The target was a CsbD-like domain-containing protein: MNWDQVEGKWKEMSGNIKAKWGDLTDQELTELDGNREALEGKIQAKYGKTKEQAKQEVDDFLNGN

The starting antibody Fv, with VH and VL each numbered sequentially, was: VH: QVQLVQSGAEVKKPGSSVKVSCKASGGSLSNHRISWVRQAPGQGLEWMGWIWPVVEITNYAQKFQGRVIITADESSNTAYMELNSLKSEDTAVYYCAKNMSPGEVSRGSSTGGILDIWGQGTMVTVSS VL: DIVLTQTPLSLPVSLGDQASISCRSSQSLVDSNGNSNLHWYLQKPGQSPKLLIYKVSNRASGVPDRFSGSGSGTDFTLKISRVEAEDLGVYFCSQKLRNGPLTFGAGTKLELK

Structure prediction before any mutation:
Amino acid sequence: MNWDQVEGKWKEMSGNIKAKWGDLTDQELTELDGNREALEGKIQAKYGKTKEQAKQEVDDFLNGN
Amino acid sequence: QVQLVQSGAEVKKPGSSVKVSCKASGGSLSNHRISWVRQAPGQGLEWMGWIWPVVEITNYAQKFQGRVIITADESSNTAYMELNSLKSEDTAVYYCAKNMSPGEVSRGSSTGGILDIWGQGTMVTVSS
Amino acid sequence: DIVLTQTPLSLPVSLGDQASISCRSSQSLVDSNGNSNLHWYLQKPGQSPKLLIYKVSNRASGVPDRFSGSGSGTDFTLKISRVEAEDLGVYFCSQKLRNGPLTFGAGTKLELK
């Protein structure tokens, strides 16, 4: 998967990301600014996920899940 | 409510290519993932791949890797599936279908395998 | 690839019968959230497939409550409590798990005796 494509379209992707992870706020998405590791960190913190679970959820999201 | 309308039936010779269109109305194509699924006469359903137009990410079934090209044009709200090097075994009805959006299911659940809106289908006949 | 095996392949019924269709997966369909990712479609004669049930037991919009789904892991069942003429056609189960391909069962044809 090519995260560079998501990073380059970060504002356009914000709606999709909020639909998947509804606890993320608009301010948080702006602060993340396409940083994958930061997104994974927010998933861990807000959803009580492990590092590996958060990585897997982002991978699944990119693979059409 | 999104609707998907596909281009008309085509008759092709072996070795040629076909490009089927799938125009969305009632919503933007870029907000959705679009899958392509085919069905040979009297047979079951076979997934070919999908595109996520907003990021232009594609995923192809291994069987079609190297022969299929799935694209989208946001300005015309249309997705396309091109299948090259056609064989008689490629005779089928080709469907586009929209994946269900994550916001329509439980938080954190995958929706990538759920095709909630389908086009009417496009018959492609490959004959010598 | 995950193989889905549907039984029976043909199910003759009379109108008003209860019908039951099985789908078995070669691997567990449970995701990281504990949900089973098994879905059902109905393809009526001459029509496109239509989503009937998603994630085992959730009816799609407009699907009557005589349709119900159950199961978990590898074994799943679609039931129709009272078959009506509009229910005739081919039923497909499907799945997609993680980065694997979307796959379908071979279909079960629900037809009149």
């Amino acid at each position: 998967m090519n995260w560079d494509q998501v990073e380059g379209k970060w504002k356009e992707m914000s709606g999709n990301i909020k639909a998947k992870w509804g606890d993320l706020t608009d301010q948080e998405l702006t602060e993340l600014d396409g940083n994958r590791e930061a997104l994974e960190g927010k998933i861990q913190a807000k959803y009580g996920k492990t590092k590996e679970q958060a990585k897997q959820e982002v991978d699944d999201f990119l693979n059409g899940n | 409510q999104v609707q998907l309308v596909q281009s008309g039936a085509e008759v092709k010779k072996p070795g040629s290519s076909v490009k089927v269109s799938c125009k969305a109305s009632g919503g933007s194509l870029s907000n959705h993932r679009i899958s392509w699924v085919r069905q040979a006469p009297g047979q079951g359903l076979e997934w070919m791949g999908w595109i996520w137009p907003v990021v232009e990410i594609t995923n192809y079934a291994q069987k079609f890797q190297g022969r299929v090209i799935i694209t989208a044009d946001e300005s015309s709200n249309t997705a396309y599936m091109e299948l090259n090097s056609l064989k008689s075994e490629d005779t089928a009805v080709y469907y586009c279908a929209k994946n269900m959006s994550p916001g329509e299911v439980s938080r954190g659940s995958s929706t990538g395998g759920i095709l909630d809106i389908w086009g009417q289908g496009t018959m492609v006949t490959v004959s010598s | 690839d995950i193989v889905l095996t549907q039984t029976p392949l043909s199910l003759p019924v009379s109108l008003g019968d209860q019908a039951s269709i099985s789908c078995r997966s070669s691997q567990s369909l449970v995701d990281s959230n504990g949900n089973s990712n098994l879905h059902w479609y109905l393809q009526k004669p001459g029509q496109s497939p239509k989503l009937l049930i998603y994630k085992v037991s959730n009816r799609a919009s407009g699907v009557p409550d005589r349709f119900s789904g159950s199961g978990s892991g590898t074994d799943f069942t679609l039931k129709i409590s009272r078959v009506e003429a509009e229910d005739l056609g081919v039923y497909f189960c499907s799945q997609k798990l993680r980065n694997g391909p979307l796959t379908f069962g071979a279909g079960t044809k629900l037809e009149l005796k």

All structures and effects described here were computed, not measured, and real binding may differ.

In the first trial, VH W52L was applied, and predicted binding persisted about unchanged. In CDR-H2, Trp52 had rested against target Met13, Asn16 and Phe61, whereas the smaller leucine reached only Met13. The full indole ring therefore seemed dispensable, but the starting design remained the incumbent.

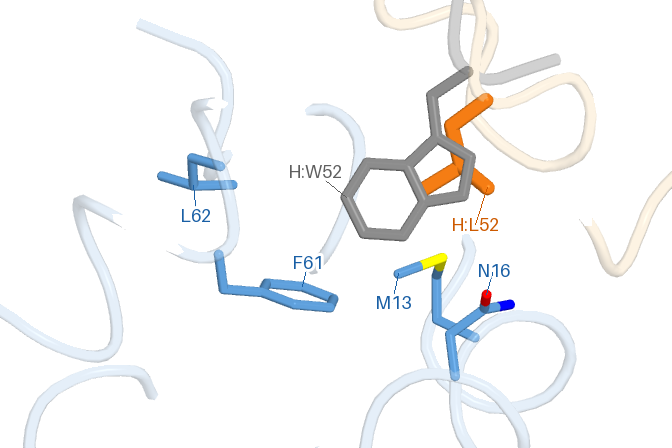
VH W52L near target Met13, Asn16 and Phe61, with the old side chain gray, the new one orange and target residues blue. Each close-up shows one of several predicted models, with close polar atoms joined by dashes; the text goes by what most predictions agree on, which may be fewer bonds.

As a result of VH G108E + VL S32K, predicted affinity roughly held. Two marginal contacts became salt bridges, joining Glu108 in CDR-H3 to target Lys49 and Lys32 in CDR-L1 to target Asp60. However, CDR-H3 lost its salt bridge to target Asp23 and contacts with target Lys20, which may have cancelled the gains. Neither mutation was kept.

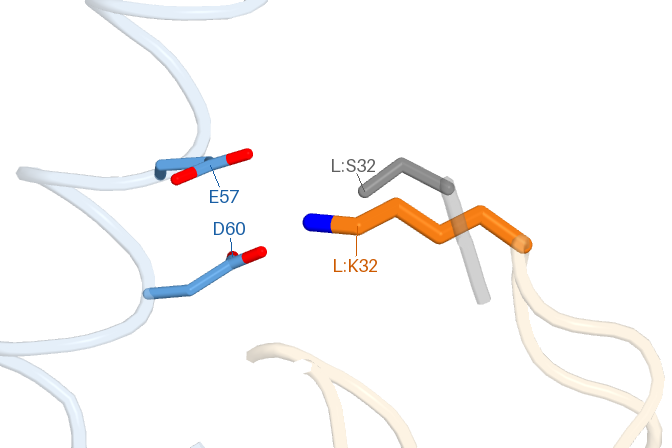
VL S32K beside target Glu57 and Asp60.

The VH S30K + W52F form was predicted to grip the target more tightly and became the incumbent. In CDR-H1, Ser30 had made no steady contact, while the longer Lys30 lay against target Glu12, a suitably acidic neighbor. Phe52 retained target Met13 and Asn16 but gave up Phe61, and the backbone of VH Asn31 gained a hydrogen bond to Asn16. A closer fit along this target helix was a plausible cause, although neither mutation could be credited alone.

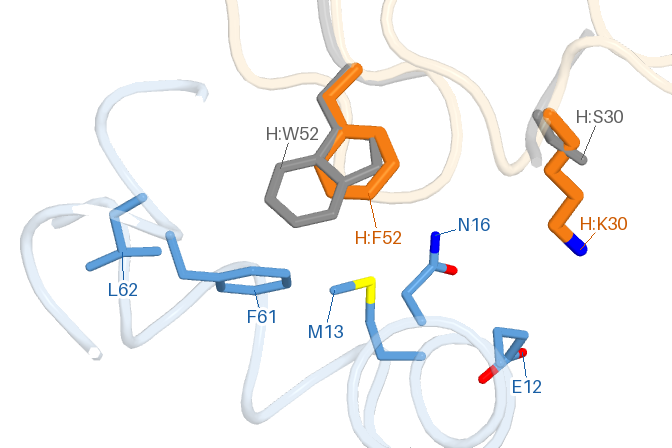
VH S30K + W52F with target Glu12, Met13, Asn16 and Phe61.

When VH R33L + F52Y was applied, modelled binding weakened sharply, and the pair was discarded. Arg33 in CDR-H1 had hydrogen-bonded to the backbone of target Phe61 and touched Gly64, while Phe52 had covered target Met13 and Asn16. The variant could not be placed reliably on the target. Leucine's inability to donate that bond or a poorly accommodated tyrosine hydroxyl might have been responsible.

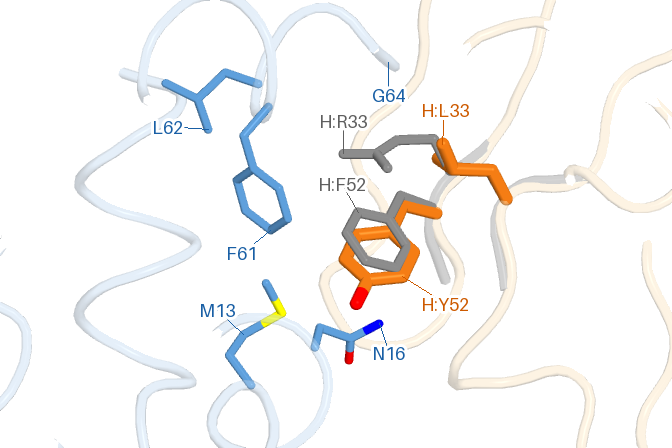
VH R33L + F52Y laid onto the earlier pose, with target Met13, Asn16, Phe61 and Gly64.

As a result of VH V54I, predicted affinity decreased, so valine stayed. Both side chains at this CDR-H2 position met target Glu12 and Met13. With isoleucine, however, Glu12 lost its contact with VH Lys30 and lay near the like-charged VH Glu74, while VL Lys96 lost its hydrogen bond to the backbone of target Asn63. One extra carbon apparently shifted the surrounding interface.

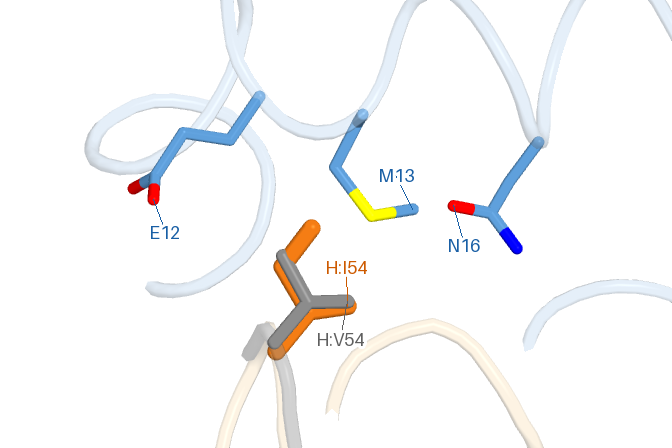
VH V54I beside target Glu12, Met13 and Asn16.

The VH I57E form was predicted to grip far more tightly and replaced the incumbent. Ile57 in CDR-H2 had leaned on target Asn2 and Gln5. Glu57 instead lay against target Met1 and hydrogen-bonded to its backbone, which a hydrocarbon side chain could not do. VH Phe52 and Val55 also closed around Met1, and VH Gly108 gained a backbone hydrogen bond with target Lys20. Securing the target's N-terminus seemed to outweigh several losses, including the bond from VH Arg33 to target Phe61.

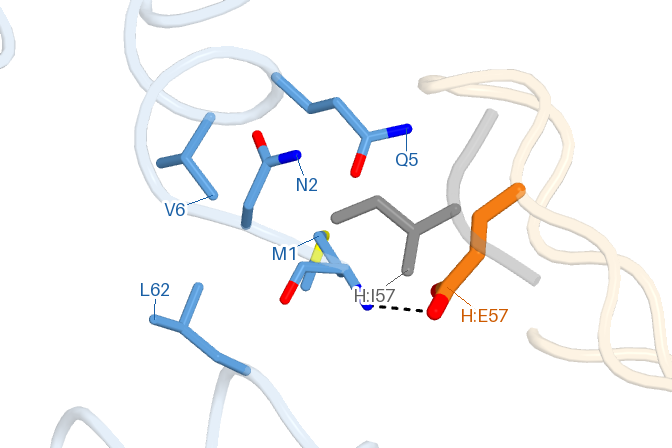
VH I57E with target Met1, Asn2 and Gln5.

When VH E57Q + VL N33S was applied, computed binding weakened, and the incumbent stood. Gln57 still touched target Met1 but no longer bonded to its backbone. In CDR-L1, Ser33 gave up the faint contacts that Asn33 had made with target Lys49 and Glu57. The missing hydrogen bond was the likelier cause, though the trial did not separate the mutations.

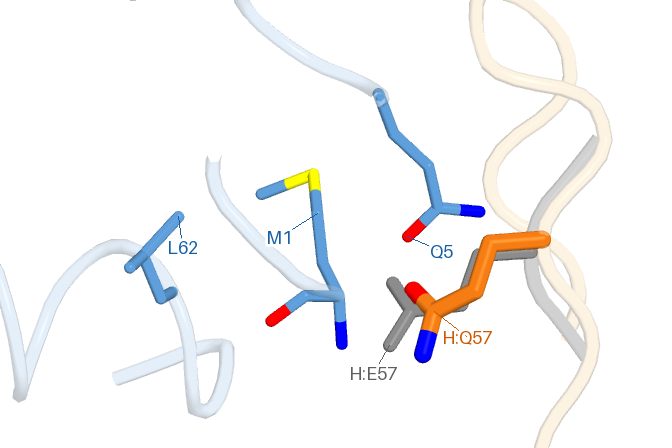
VH E57Q near target Met1, Gln5 and Leu62.

As a result of VH R107I + G112R, predicted affinity fell steeply, and both CDR-H3 mutations were dropped. Arg107 had formed a salt bridge with target Asp23 and rested on Tyr47, while Gly112 had grazed target Gly64 and Asn65. No dependable binding geometry emerged. Isoleucine could not keep the salt bridge, and arginine in place of glycine may have crowded the target or distorted the loop.

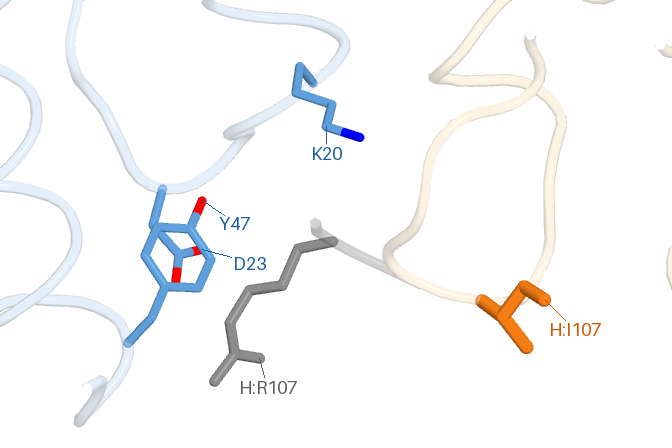
VH R107I overlaid on the earlier pose, with target Lys20, Asp23 and Tyr47.

The VH V54D + S109N form was expected to grip much less tightly and was set aside. Val54 had sat against target Glu12 and Met13, and the backbone of Ser109 in CDR-H3 had bonded to target Lys20. The new contacts were too uncertain to read. Aspartate was plausibly a poor match for an acidic and a nonpolar neighbor, but Asn109 could also have contributed.

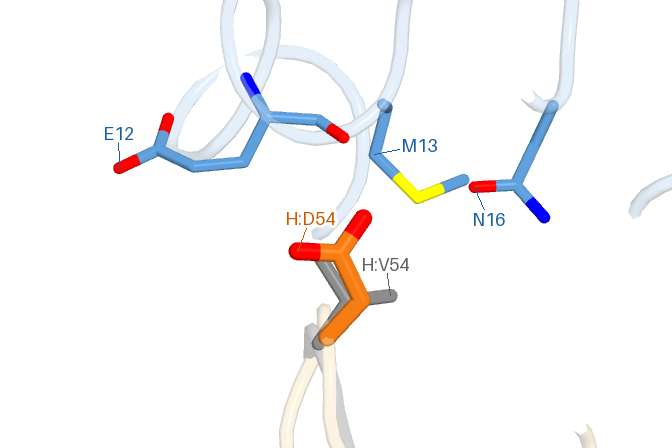
VH V54D superimposed on the earlier pose, with target Glu12, Met13 and Asn16.

When VH V54I + G108R was applied, predicted binding weakened greatly, and the incumbent was retained. Arg108 kept glycine's backbone bond with target Lys20, reached Trp21 and Tyr47, and formed a salt bridge with target Glu57, but also approached the positive Lys49. Ile54 added target Lys9 to valine's contacts, yet VH Lys30 again lost target Glu12, and VH Asn31 lost hydrogen bonds to Glu12 and Asn16. Charge repulsion and disruption of CDR-H1 may have outweighed the additions.

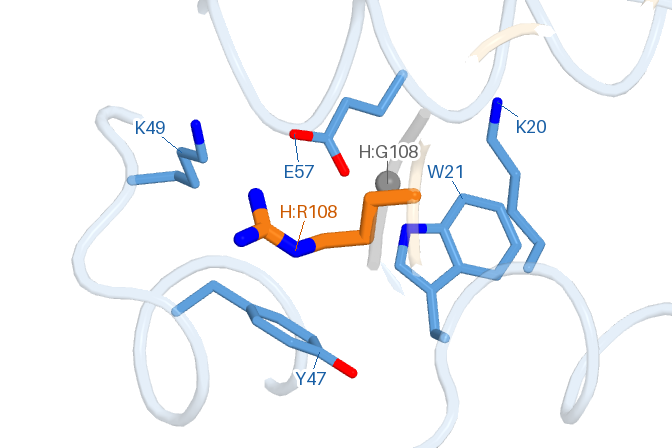
VH G108R among target Lys20, Trp21, Tyr47, Lys49 and Glu57.

Following VH G103V + R107Q, computed affinity stayed about level, and the pair was not adopted. In CDR-H3, Val103 made firmer contact with target Ala19 than glycine had. Gln107 lost the salt bridge to target Asp23 but remained against Tyr47 and hydrogen-bonded to it. The salt bridge thus appeared replaceable, which cast more suspicion on G112R in the earlier pairing.

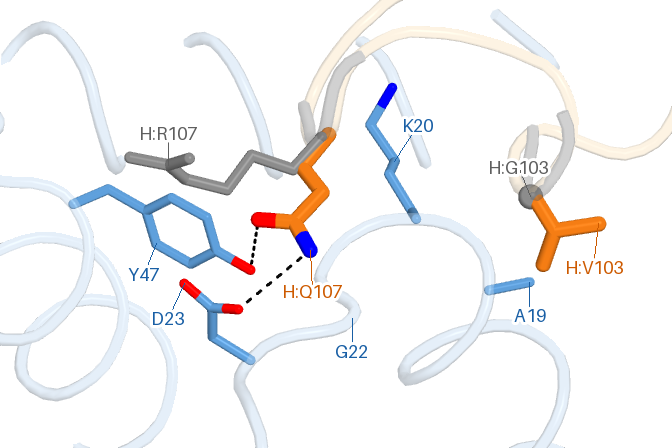
VH G103V + R107Q with target Ala19, Asp23 and Tyr47.

The VH S110Y + G112W form was predicted to hold the target far more loosely and was rejected. Ser110 in CDR-H3 had touched target Asn65, with Gly112 just brushing Gly64 and Asn65. The variant had no well-defined placement. Two large rings probably exceeded the space beside the target's C-terminus, although neither was tested alone.

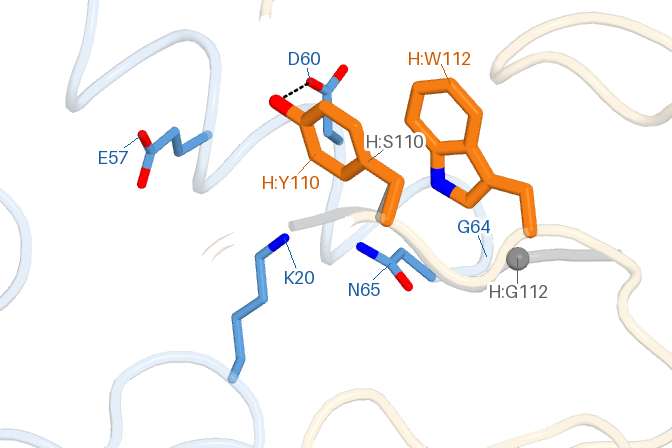
VH S110Y + G112W near target Lys20, Gly64 and Asn65.

When VH V54R was applied, modelled binding weakened severely, and valine was again kept. Its fit against target Glu12 and Met13 gave way to an unresolved arrangement, even though arginine might have paired with Glu12. Together with the isoleucine and aspartate trials, this suggested that a compact nonpolar side chain mattered more here than complementary charge.

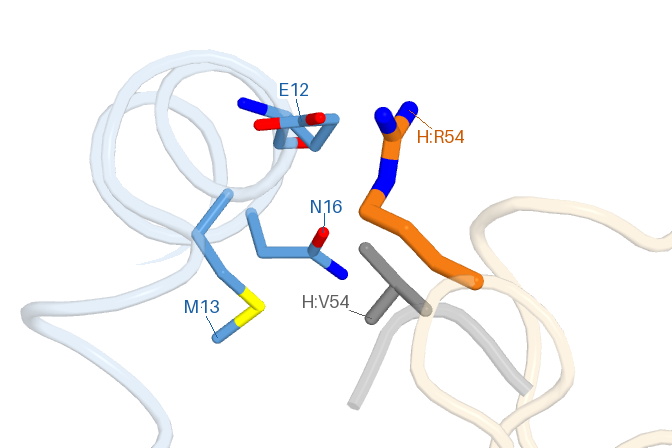
VH V54R laid onto the earlier pose, beside target Glu12, Met13 and Asn16.

As a result of VH R33Y + E57H, predicted affinity increased, and this variant became the incumbent. Arg33 had by then only skimmed target Met1, Phe61 and Gly64, whereas Tyr33 settled against Gly64, whose lack of a side chain could let a flat ring approach. His57 preserved both the contact with target Met1 and the hydrogen bond to its backbone, suggesting that negative charge was unnecessary. VH Val55 lost contact with target Met1 and Met13. Each mutation's share of the gain remained unknown.

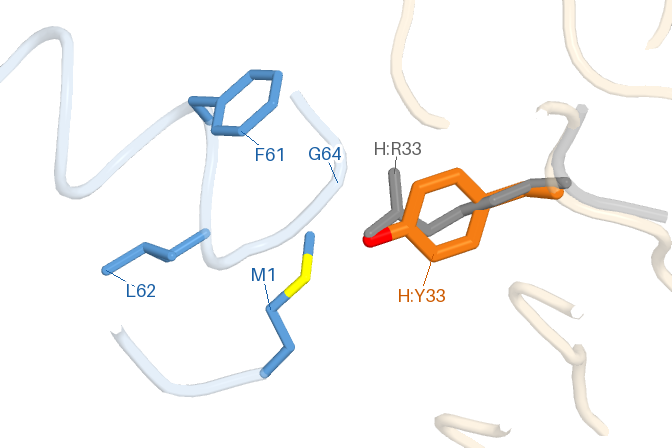
VH R33Y with target Met1, Phe61, Leu62 and Gly64.

The VH F52W + N99L form was predicted to grip much more weakly and was not carried forward. Phe52 had nestled among target Met1, Met13 and Asn16, while Asn99 in CDR-H3 had no stable target contact. No trustworthy complex was obtained. Tryptophan, tolerated in the starting design, may no longer have fitted with Met1 so close, or Leu99 may have altered the loop's shape.

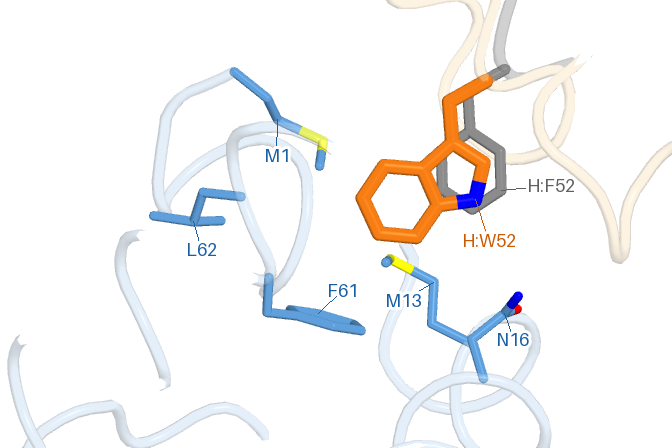
VH F52W among target Met1, Met13, Asn16 and Phe61.

When VH F52W + V55I was applied, computed binding also weakened drastically, leaving the incumbent in place. Val55 in CDR-H2 had rested on target Gln5 and Lys9, near the patch held by Phe52. The variant's orientation was uncertain, so its contacts offered no explanation. Crowding by Trp52 was a reasonable inference from both trials that restored it, but neither isolated that mutation.

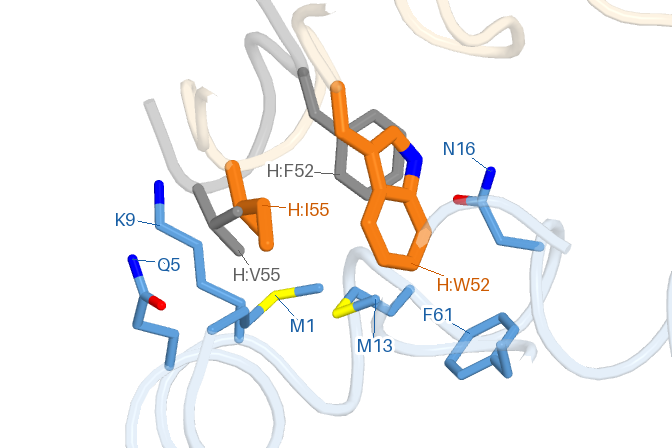
VH F52W + V55I with target Met1, Gln5, Lys9, Met13 and Asn16.

The best design overall carried VH S30K + R33Y + W52F + I57H, with VL unchanged. Its interface was modelled with confidence, and its predicted binding was far better than that of the starting design. Its sequence was: VH: QVQLVQSGAEVKKPGSSVKVSCKASGGSLKNHYISWVRQAPGQGLEWMGWIFPVVEHTNYAQKFQGRVIITADESSNTAYMELNSLKSEDTAVYYCAKNMSPGEVSRGSSTGGILDIWGQGTMVTVSS VL: DIVLTQTPLSLPVSLGDQASISCRSSQSLVDSNGNSNLHWYLQKPGQSPKLLIYKVSNRASGVPDRFSGSGSGTDFTLKISRVEAEDLGVYFCSQKLRNGPLTFGAGTKLELK

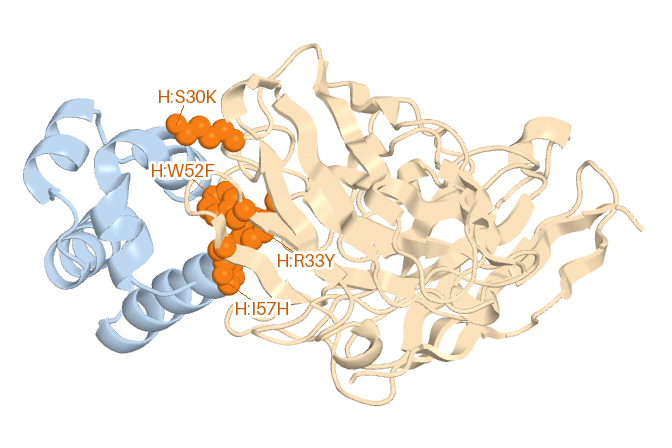
The whole final complex, with the target pale blue, the binder pale orange and side chains that differ from the start as orange spheres.

The predictions favored a binder that held both ends of the target chain and the helical face around Met13. At the N-terminus, they preferred a VH residue 57 that hydrogen-bonded to the backbone of target Met1, as glutamate and histidine did. Along the helix, they favored phenylalanine at VH 52 and compact valine at VH 54, with VH Lys30 and Asn31 engaging target Glu12 and Asn16 between them. At the C-terminus, the aromatic VH Tyr33 and Trp50 lay against target Gly64, while VL Lys96 and the backbone of VL Arg98 supplied hydrogen bonds. The small, polar VH Ser110 spanned target Lys20 and Asn65.

The predictions disfavored added size or charge at VH 54. Less certainly, because the mutations came in pairs, they also disfavored bulky residues at VH 110 and 112 and rings larger than phenylalanine at VH 52. New salt bridges brought no predicted benefit in variants that also gave up existing contacts.